# A nanobody against a YfbU family protein, swap by swap

We begin with a nanobody that sits across several helices and loops of its target, a YfbU family protein from Rhizobiaceae. All three of its binding loops, the CDRs, take part. Every structure and every change in binding here is computed, and none is confirmed by measurement.

Here is the target: MKLSQGEKLILMALAAEKDGKDELDLGFIRSAILSGNTWALTWELSGIPTDDVDPAIAEETADILSMWSYIEHSVRQLPAEQKEKIQKDAYPFKLEFSGFDGNNDAHYGVASFMIKDMGRFEEFRDRPLNSHTQSSLPSYRRMLPIYKEEMHNKGFSSSSSLTADSILKIVMPE

And here is the starting nanobody: QVQLVETGGGLVQPGGSLRLSCTASGWLFGVRMMTWYRQAPGKQRELVAVIFTKDDITNYTDSVRGRFTISRDNTKNMVYLQMNSLKPEDTAVYYCNVDNNSSWGQGTQVTVSS

The predicted pose of the binder on its target:
Amino acid sequence: MKLSQGEKLILMALAAEKDGKDELDLGFIRSAILSGNTWALTWELSGIPTDDVDPAIAEETADILSMWSYIEHSVRQLPAEQKEKIQKDAYPFKLEFSGFDGNNDAHYGVASFMIKDMGRFEEFRDRPLNSHTQSSLPSYRRMLPIYKEEMHNKGFSSSSSLTADSILKIVMPE
Amino acid sequence: QVQLVETGGGLVQPGGSLRLSCTASGWLFGVRMMTWYRQAPGKQRELVAVIFTKDDITNYTDSVRGRFTISRDNTKNMVYLQMNSLKPEDTAVYYCNVDNNSSWGQGTQVTVSS
């Protein structure tokens, strides 16, 4: 959905009234409108963002979180000996979600909103979402098509979690 | 907010079958996973089955594999759990969820007794 800056202002004013927070000067807004000085609303209400996150980032974020949710589930289903072996075989690559780069990845803010505000992917709520290091996003993008292929192969046969070999194929670079 | 309503539980004899239904409403756009959980008295809630919405791939906990089938009807916002060959250890309150949401329904009681 795309909202104009004016539509955002109206919705924020309605939300502020409902929440009892007086974050908008309604007297100033009224005076600007009645005098025909609506240009002043842009100048004085600069806290209203003009750019929105690309919806494609939200789709990719959901795909990445869903992928990691299932990888982590599949690792937990492995026998203890295989868990220990796969962790050694995957080193230095991790078998758990490591978050997004909060400085460079828009996915960090999107994931935080999905988990904390929308209540999705609750298993990640109390875990670090900010990697504070080089972005893991290129690795996740490399993993997604491999994950999709491995899921397709498993869904065609019996309904089972990912095997240790499939997990390694997804996580490890070629 | 997501609202989840589970139905179809009941009392059944060992070896019997039940079909659970879950109606999900509210914020359902972009959902990637639909799940069934169960909680027996004095135990933690455990995952029973998952279905992934992009390709309909399913997975099950080992104790129900081959006996239970998760499915969905996208046109009705419905998730189902077909439970066959029921055992006393399947006795629990069953819960559905979407994308491991923090909101839960009341669940539906399944009791398997001789």

We number each chain sequentially, without an antibody scheme. In CDR1, Arg32 reaches the target's acidic Glu59 and Asp63, while the nearby backbone hydrogen-bonds to target Arg120. CDR2 lays Phe52 and Ile57 on a patch formed by target Tyr70, Met151 and His152. CDR3 runs alongside the target from Gly119 to Glu123, backbone to backbone.

Each step alters the best design so far, which we call the template.

## 1. Methionine 33 to phenylalanine, phenylalanine 52 to proline

We first take methionine 33 to phenylalanine together with phenylalanine 52 to proline, and predicted binding worsens sharply. In the template, Met33 rests against target Ser69 and Phe121, and Phe52 against target Tyr70 and Met151. The variant cannot be placed reliably, so we can only infer why. A rigid ring may crowd position 33, while proline removes an aromatic face and constrains the backbone. Either could be responsible, and we keep neither.

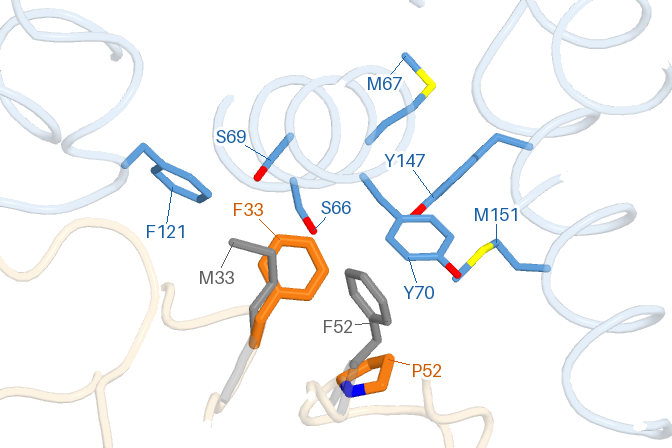
Methionine 33 to phenylalanine and phenylalanine 52 to proline, laid onto the earlier pose, with old side chains gray, new ones orange, and target residues, including Ser69, Tyr70, Phe121 and Met151, blue. In every panel, a dashed line is a polar contact in that particular model; the text counts only contacts that most of the models share.

## 2. Asparagine 100 to aspartate

Set asparagine 100 to aspartate against the template, and the predicted advantage goes to the template by a wide margin. Asn100, in CDR3, pairs its backbone with that of target Glu122 and hydrogen-bonds to target Glu123. The variant has no dependable placement. Aspartate has nearly the same shape, but its side chain cannot donate a hydrogen bond, and the neighboring glutamates probably repel its charge. Asparagine stays.

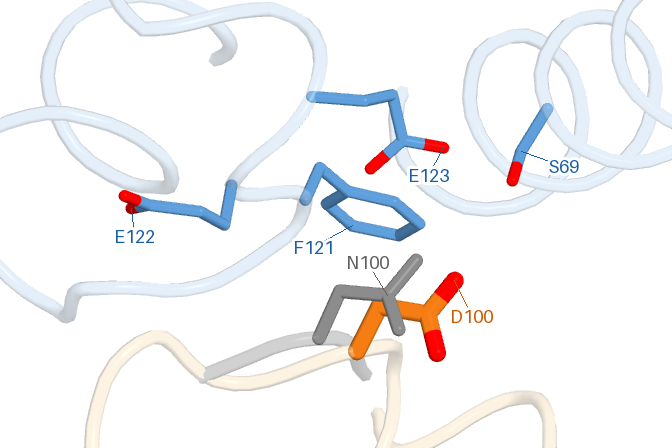
Asparagine 100 to aspartate, beside target Ser69, Phe121, Glu122 and Glu123.

## 3. Arginine 32 to aspartate, isoleucine 57 to leucine

Built from the template with arginine 32 to aspartate and isoleucine 57 to leucine, this variant is predicted to be much the weaker binder. Arg32 forms salt bridges with target Glu59 and Asp63, and Ile57 leans on target Met151 and His152. How the variant would sit is unclear. Reversing a charge beside an acidic patch looks the harsher change, but we cannot separate it from the leucine. The template stands.

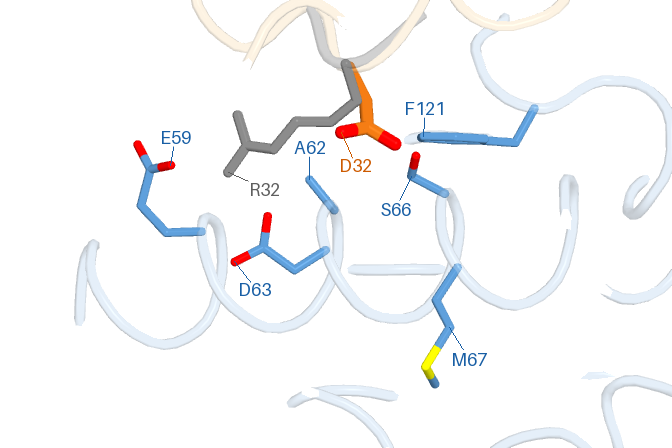
Arginine 32 to aspartate, laid onto the earlier pose near target Glu59, Ala62, Asp63 and Ser66.

## 4. Glycine 30 to tyrosine, phenylalanine 52 to glycine

With glycine 30 to tyrosine and phenylalanine 52 to glycine, predicted affinity goes far down. Gly30 offers its backbone to target Arg120, and a bulky tyrosine may disturb that turn of the loop. Glycine at 52, meanwhile, leaves nothing to cover target Tyr70 and Met151. No convincing complex emerges to tell us which matters more, and both swaps are dropped.

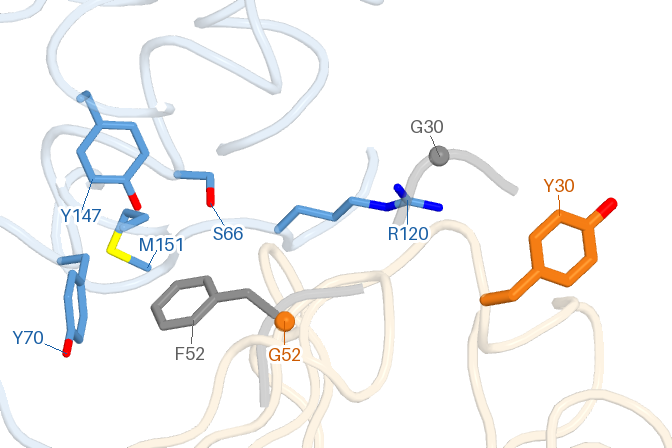
Glycine 30 to tyrosine and phenylalanine 52 to glycine, laid onto the earlier pose near target Tyr70, Arg120 and Met151.

## 5. Threonine 58 to isoleucine

Now it is threonine 58 to isoleucine that we follow, and predicted binding improves. Thr58, in CDR2, has no lasting contact with the target, and isoleucine only grazes target Gly155. Next door, the binder's Asn59 actually loses its packing against target Tyr70 and its hydrogen bond to the backbone of target Ser161. These contacts do not explain the gain. The Ile58 variant becomes our template.

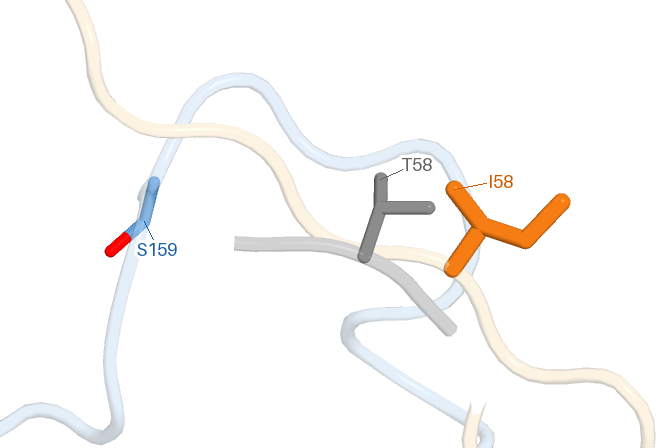
Threonine 58 to isoleucine, shown with target Ser159.

## 6. Arginine 32 to histidine, aspartate 55 to glutamate

Arginine 32 to histidine plus aspartate 55 to glutamate, versus the template: the prediction strongly favors the template. Histidine is shorter than arginine and mostly neutral, so it probably cannot replace the salt bridges to target Glu59 and Asp63. Asp55 has its own salt bridge, to target Lys148, and glutamate keeps that charge but moves it outward. The variant's position is unresolved, as is each swap's share of the loss. Neither goes forward.

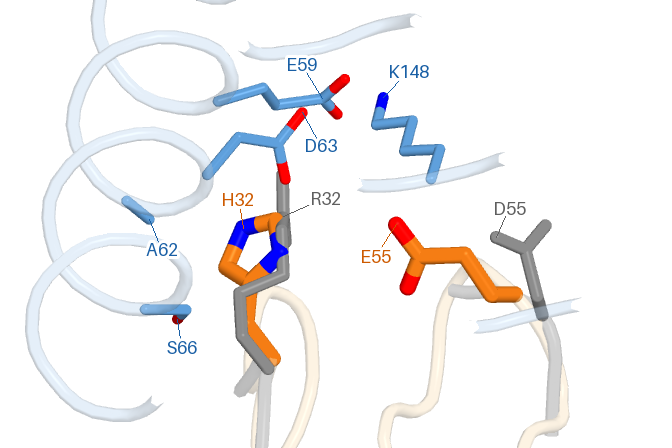
Arginine 32 to histidine and aspartate 55 to glutamate, with target Glu59, Asp63 and Lys148.

## 7. Phenylalanine 29 to leucine, glycine 30 to arginine

Give the template phenylalanine 29 to leucine and glycine 30 to arginine, and we get a far weaker predicted binder. In this template, the Phe29 backbone hydrogen-bonds to target Arg120, while Gly30 just brushes target Ala62 and Arg120. We have no trustworthy arrangement for the variant. Arginine at 30 might crowd the loop or repel target Arg120, though the leucine may contribute too. We leave both behind.

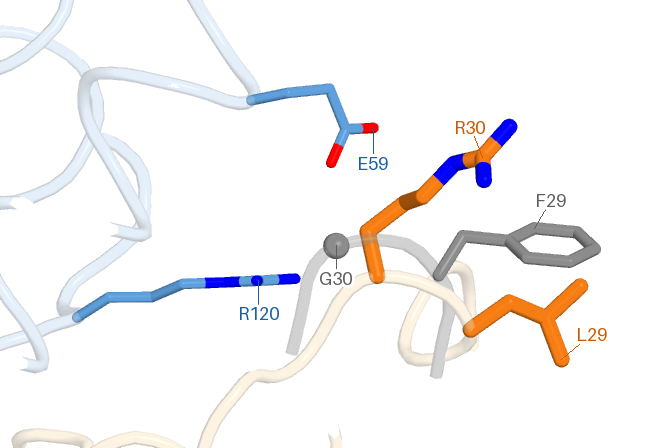
Phenylalanine 29 to leucine and glycine 30 to arginine, near target Glu59 and Arg120.

## 8. Asparagine 59 to phenylalanine, asparagine 100 to alanine

For asparagine 59 to phenylalanine with asparagine 100 to alanine, predicted affinity falls steeply. Here the binder's Asn59 hydrogen-bonds to target Tyr70 and lies against target Ser160, while its Asn100 hydrogen-bonds to target Ser69 and Glu123. Neither new side chain can make such bonds, which may be why the variant finds no clear seat. We cannot assign the loss to one site, and both asparagines stay.

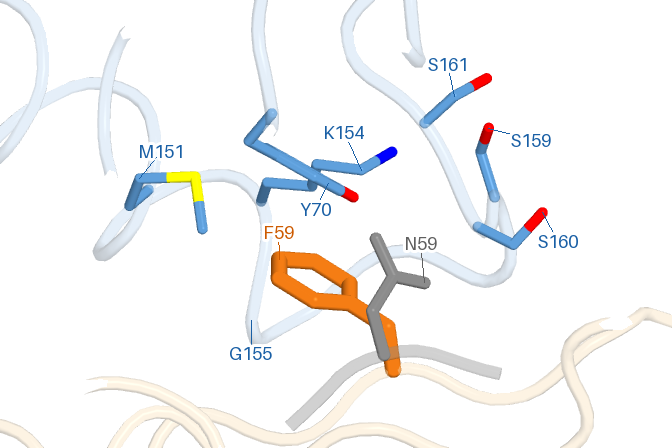
Asparagine 59 to phenylalanine, among target residues including Tyr70, Met151, Ser160 and Ser161.

## 9. Tryptophan 27 to aspartate, serine 102 to histidine

We turn to tryptophan 27 to aspartate with serine 102 to histidine, and modelled binding improves. Position 27 has no steady partner on the target in either the template or the variant. His102 keeps serine's backbone hydrogen bond to target Gly119 and its contact with target Glu122, then adds packing against Gly119 and a hydrogen bond to Glu122. The binder's Gln1 also settles against Gly119. A larger polar side chain plausibly suits this spot, but the swaps come as a pair, so neither gets sole credit. Both enter the template.

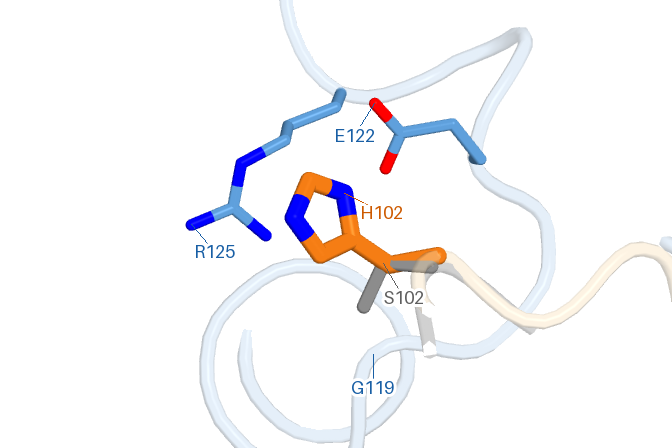
Serine 102 to histidine, beside target Gly119, Glu122 and Arg125.

## 10. Phenylalanine 52 to valine

Compare phenylalanine 52 to valine with the template, and the template is far ahead in predicted binding. This time position 52 changes alone, and that is enough to leave the complex uncertain. Valine is hydrophobic too, but probably too short to span target Tyr70 and Met151 as the ring does. A need for that broad face would also fit the proline and glycine variants. We keep Phe52.

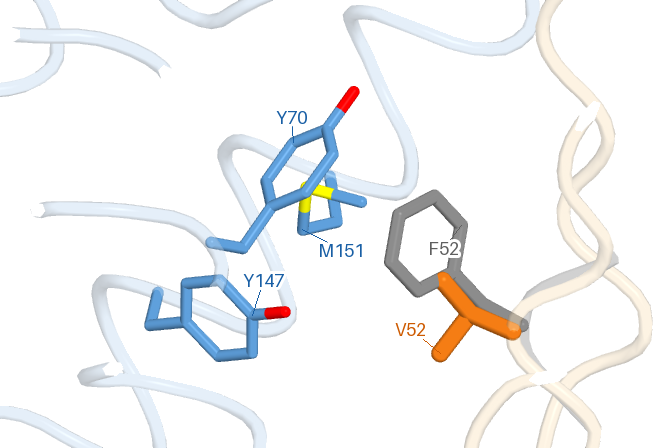
Phenylalanine 52 to valine, with target Tyr70, Tyr147 and Met151.

## 11. Arginine 32 to proline

The arginine 32 to proline variant, made from the same template, is expected to bind much more weakly. Besides its salt bridges, Arg32 hydrogen-bonds to the backbone of target Glu59 and stretches along target Ala62 and Ser66. Proline has neither the charge nor the reach, and it may also bend CDR1. With no reliable structure for the variant, we cannot tell these effects apart. The template is unchanged.

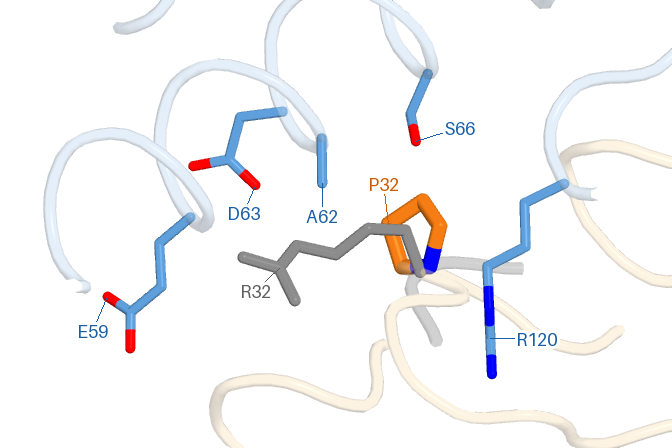
Arginine 32 to proline, near target Glu59, Ala62, Asp63 and Ser66.

## 12. Arginine 32 to serine

Predicted affinity for arginine 32 to serine drops heavily, again without a settled binding mode. Serine is small, polar and easy on a backbone, so proline's rigidity is unlikely to be the whole story. What aspartate, histidine, proline and serine all lack is a long, positively charged side chain, which seems to be what target Glu59 and Asp63 call for. Arg32 stays.

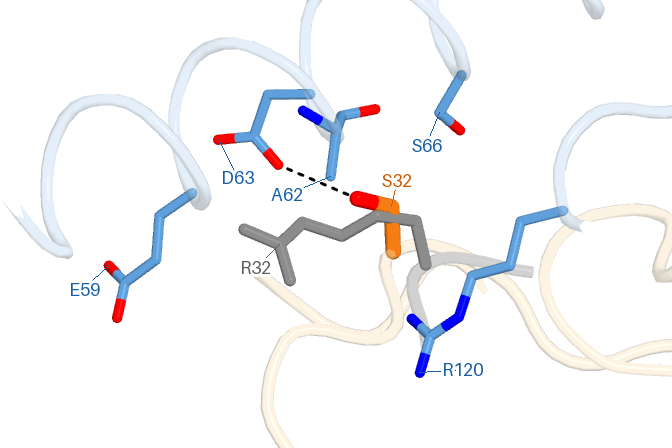
Arginine 32 to serine, near target Glu59, Ala62, Asp63 and Ser66.

## 13. Phenylalanine 29 to glycine

Here the swap is phenylalanine 29 to glycine, and computed binding improves greatly. In the current template, Phe29 only skims target Glu59. Gly29 instead hydrogen-bonds through its backbone to target Arg120, and the binder's Asp27 now does likewise. Over in CDR3, Asn100 gains a backbone pairing with target Phe121, and Asn101 a hydrogen bond to the backbone of target Gly119. The binder's Gln1 gives up its contacts with target Met118 and Gly119.

Why would removing a ring help? It was doing little at the interface, and glycine allows backbone shapes that phenylalanine and leucine disfavor, perhaps letting CDR1 fit around target Arg120. Gly29 joins the template.

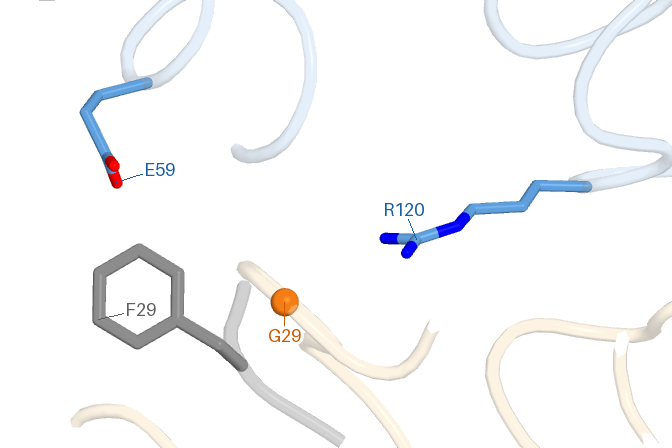
Phenylalanine 29 to glycine, with target Glu59 and Arg120.

## 14. Histidine 102 to threonine

Histidine 102 to threonine against the template is, in predicted binding, about a tie. Threonine retains the backbone hydrogen bond to target Gly119 and stays snug against target Gly119 and Glu122. It loses the hydrogen bond to Glu122 but picks up contact with target Arg125. Either that is an even trade or the lost bond matters little. The template keeps His102.

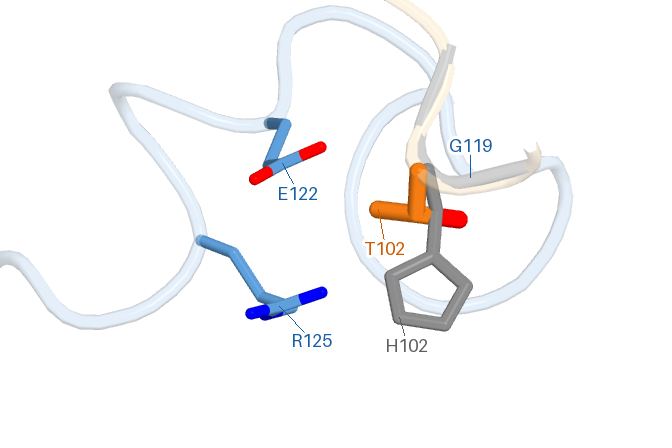
Histidine 102 to threonine, beside target Gly119, Glu122 and Arg125.

## 15. Isoleucine 57 to glycine

Made from the template, the isoleucine 57 to glycine variant is by far the weaker predicted binder. Ile57 nestles against target Met151 and His152, whereas glycine keeps no regular contact at all. The binder's Met33 gains contact with target Ser66, apparently too little to compensate. Unlike the ring at 29, this side chain covers target surface, and losing that hydrophobic fit probably explains the fall. Ile57 stays.

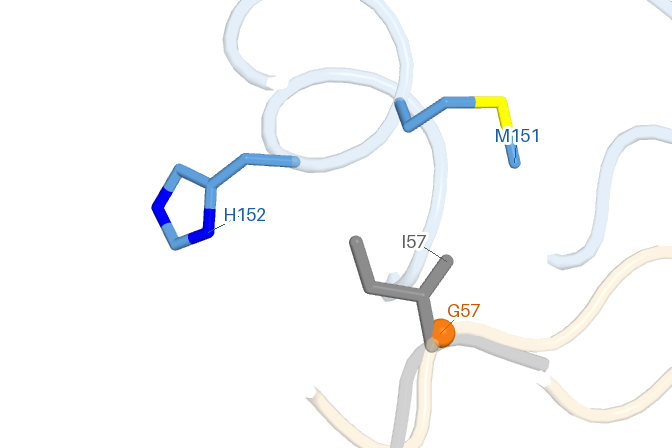
Isoleucine 57 to glycine, with target Met151 and His152.

## What this target wants

The best design of the series carries tryptophan 27 to aspartate, phenylalanine 29 to glycine, threonine 58 to isoleucine and serine 102 to histidine. It is predicted to bind far better than the start, and its interface is modelled with confidence.

Here is its sequence: QVQLVETGGGLVQPGGSLRLSCTASGDLGGVRMMTWYRQAPGKQRELVAVIFTKDDIINYTDSVRGRFTISRDNTKNMVYLQMNSLKPEDTAVYYCNVDNNHSWGQGTQVTVSS

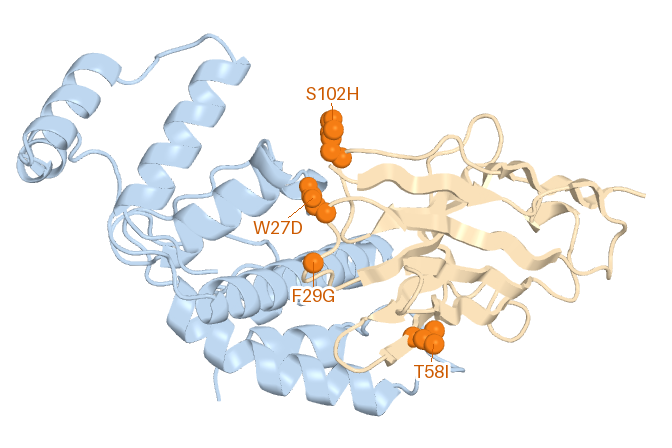
The whole final complex, with the target pale blue, the binder pale orange, and side chains that differ from the start as orange spheres.

So what do the predictions favor? At binder position 32, they favor a long, positive arginine facing target Glu59 and Asp63. In CDR2, they favor an aromatic ring at 52 and hydrophobic bulk at 57, covering target Tyr70, Met151 and His152. Isoleucine is also preferred over threonine at 58, for reasons the contacts leave open.

Along the target stretch from Gly119 to Glu123, they favor backbone hydrogen bonds, apparently helped by a flexible glycine at binder position 29. The binder's Asn100 supplies a neutral hydrogen-bond donor there, and its Asp99, never varied, forms a salt bridge with target Arg120. Binder position 102 accepts histidine or threonine.

On these predictions, we should avoid shortening or neutralizing the binder's Arg32, shrinking its side chains at 52 and 57, and putting a negative charge at 100, beside the target's glutamates.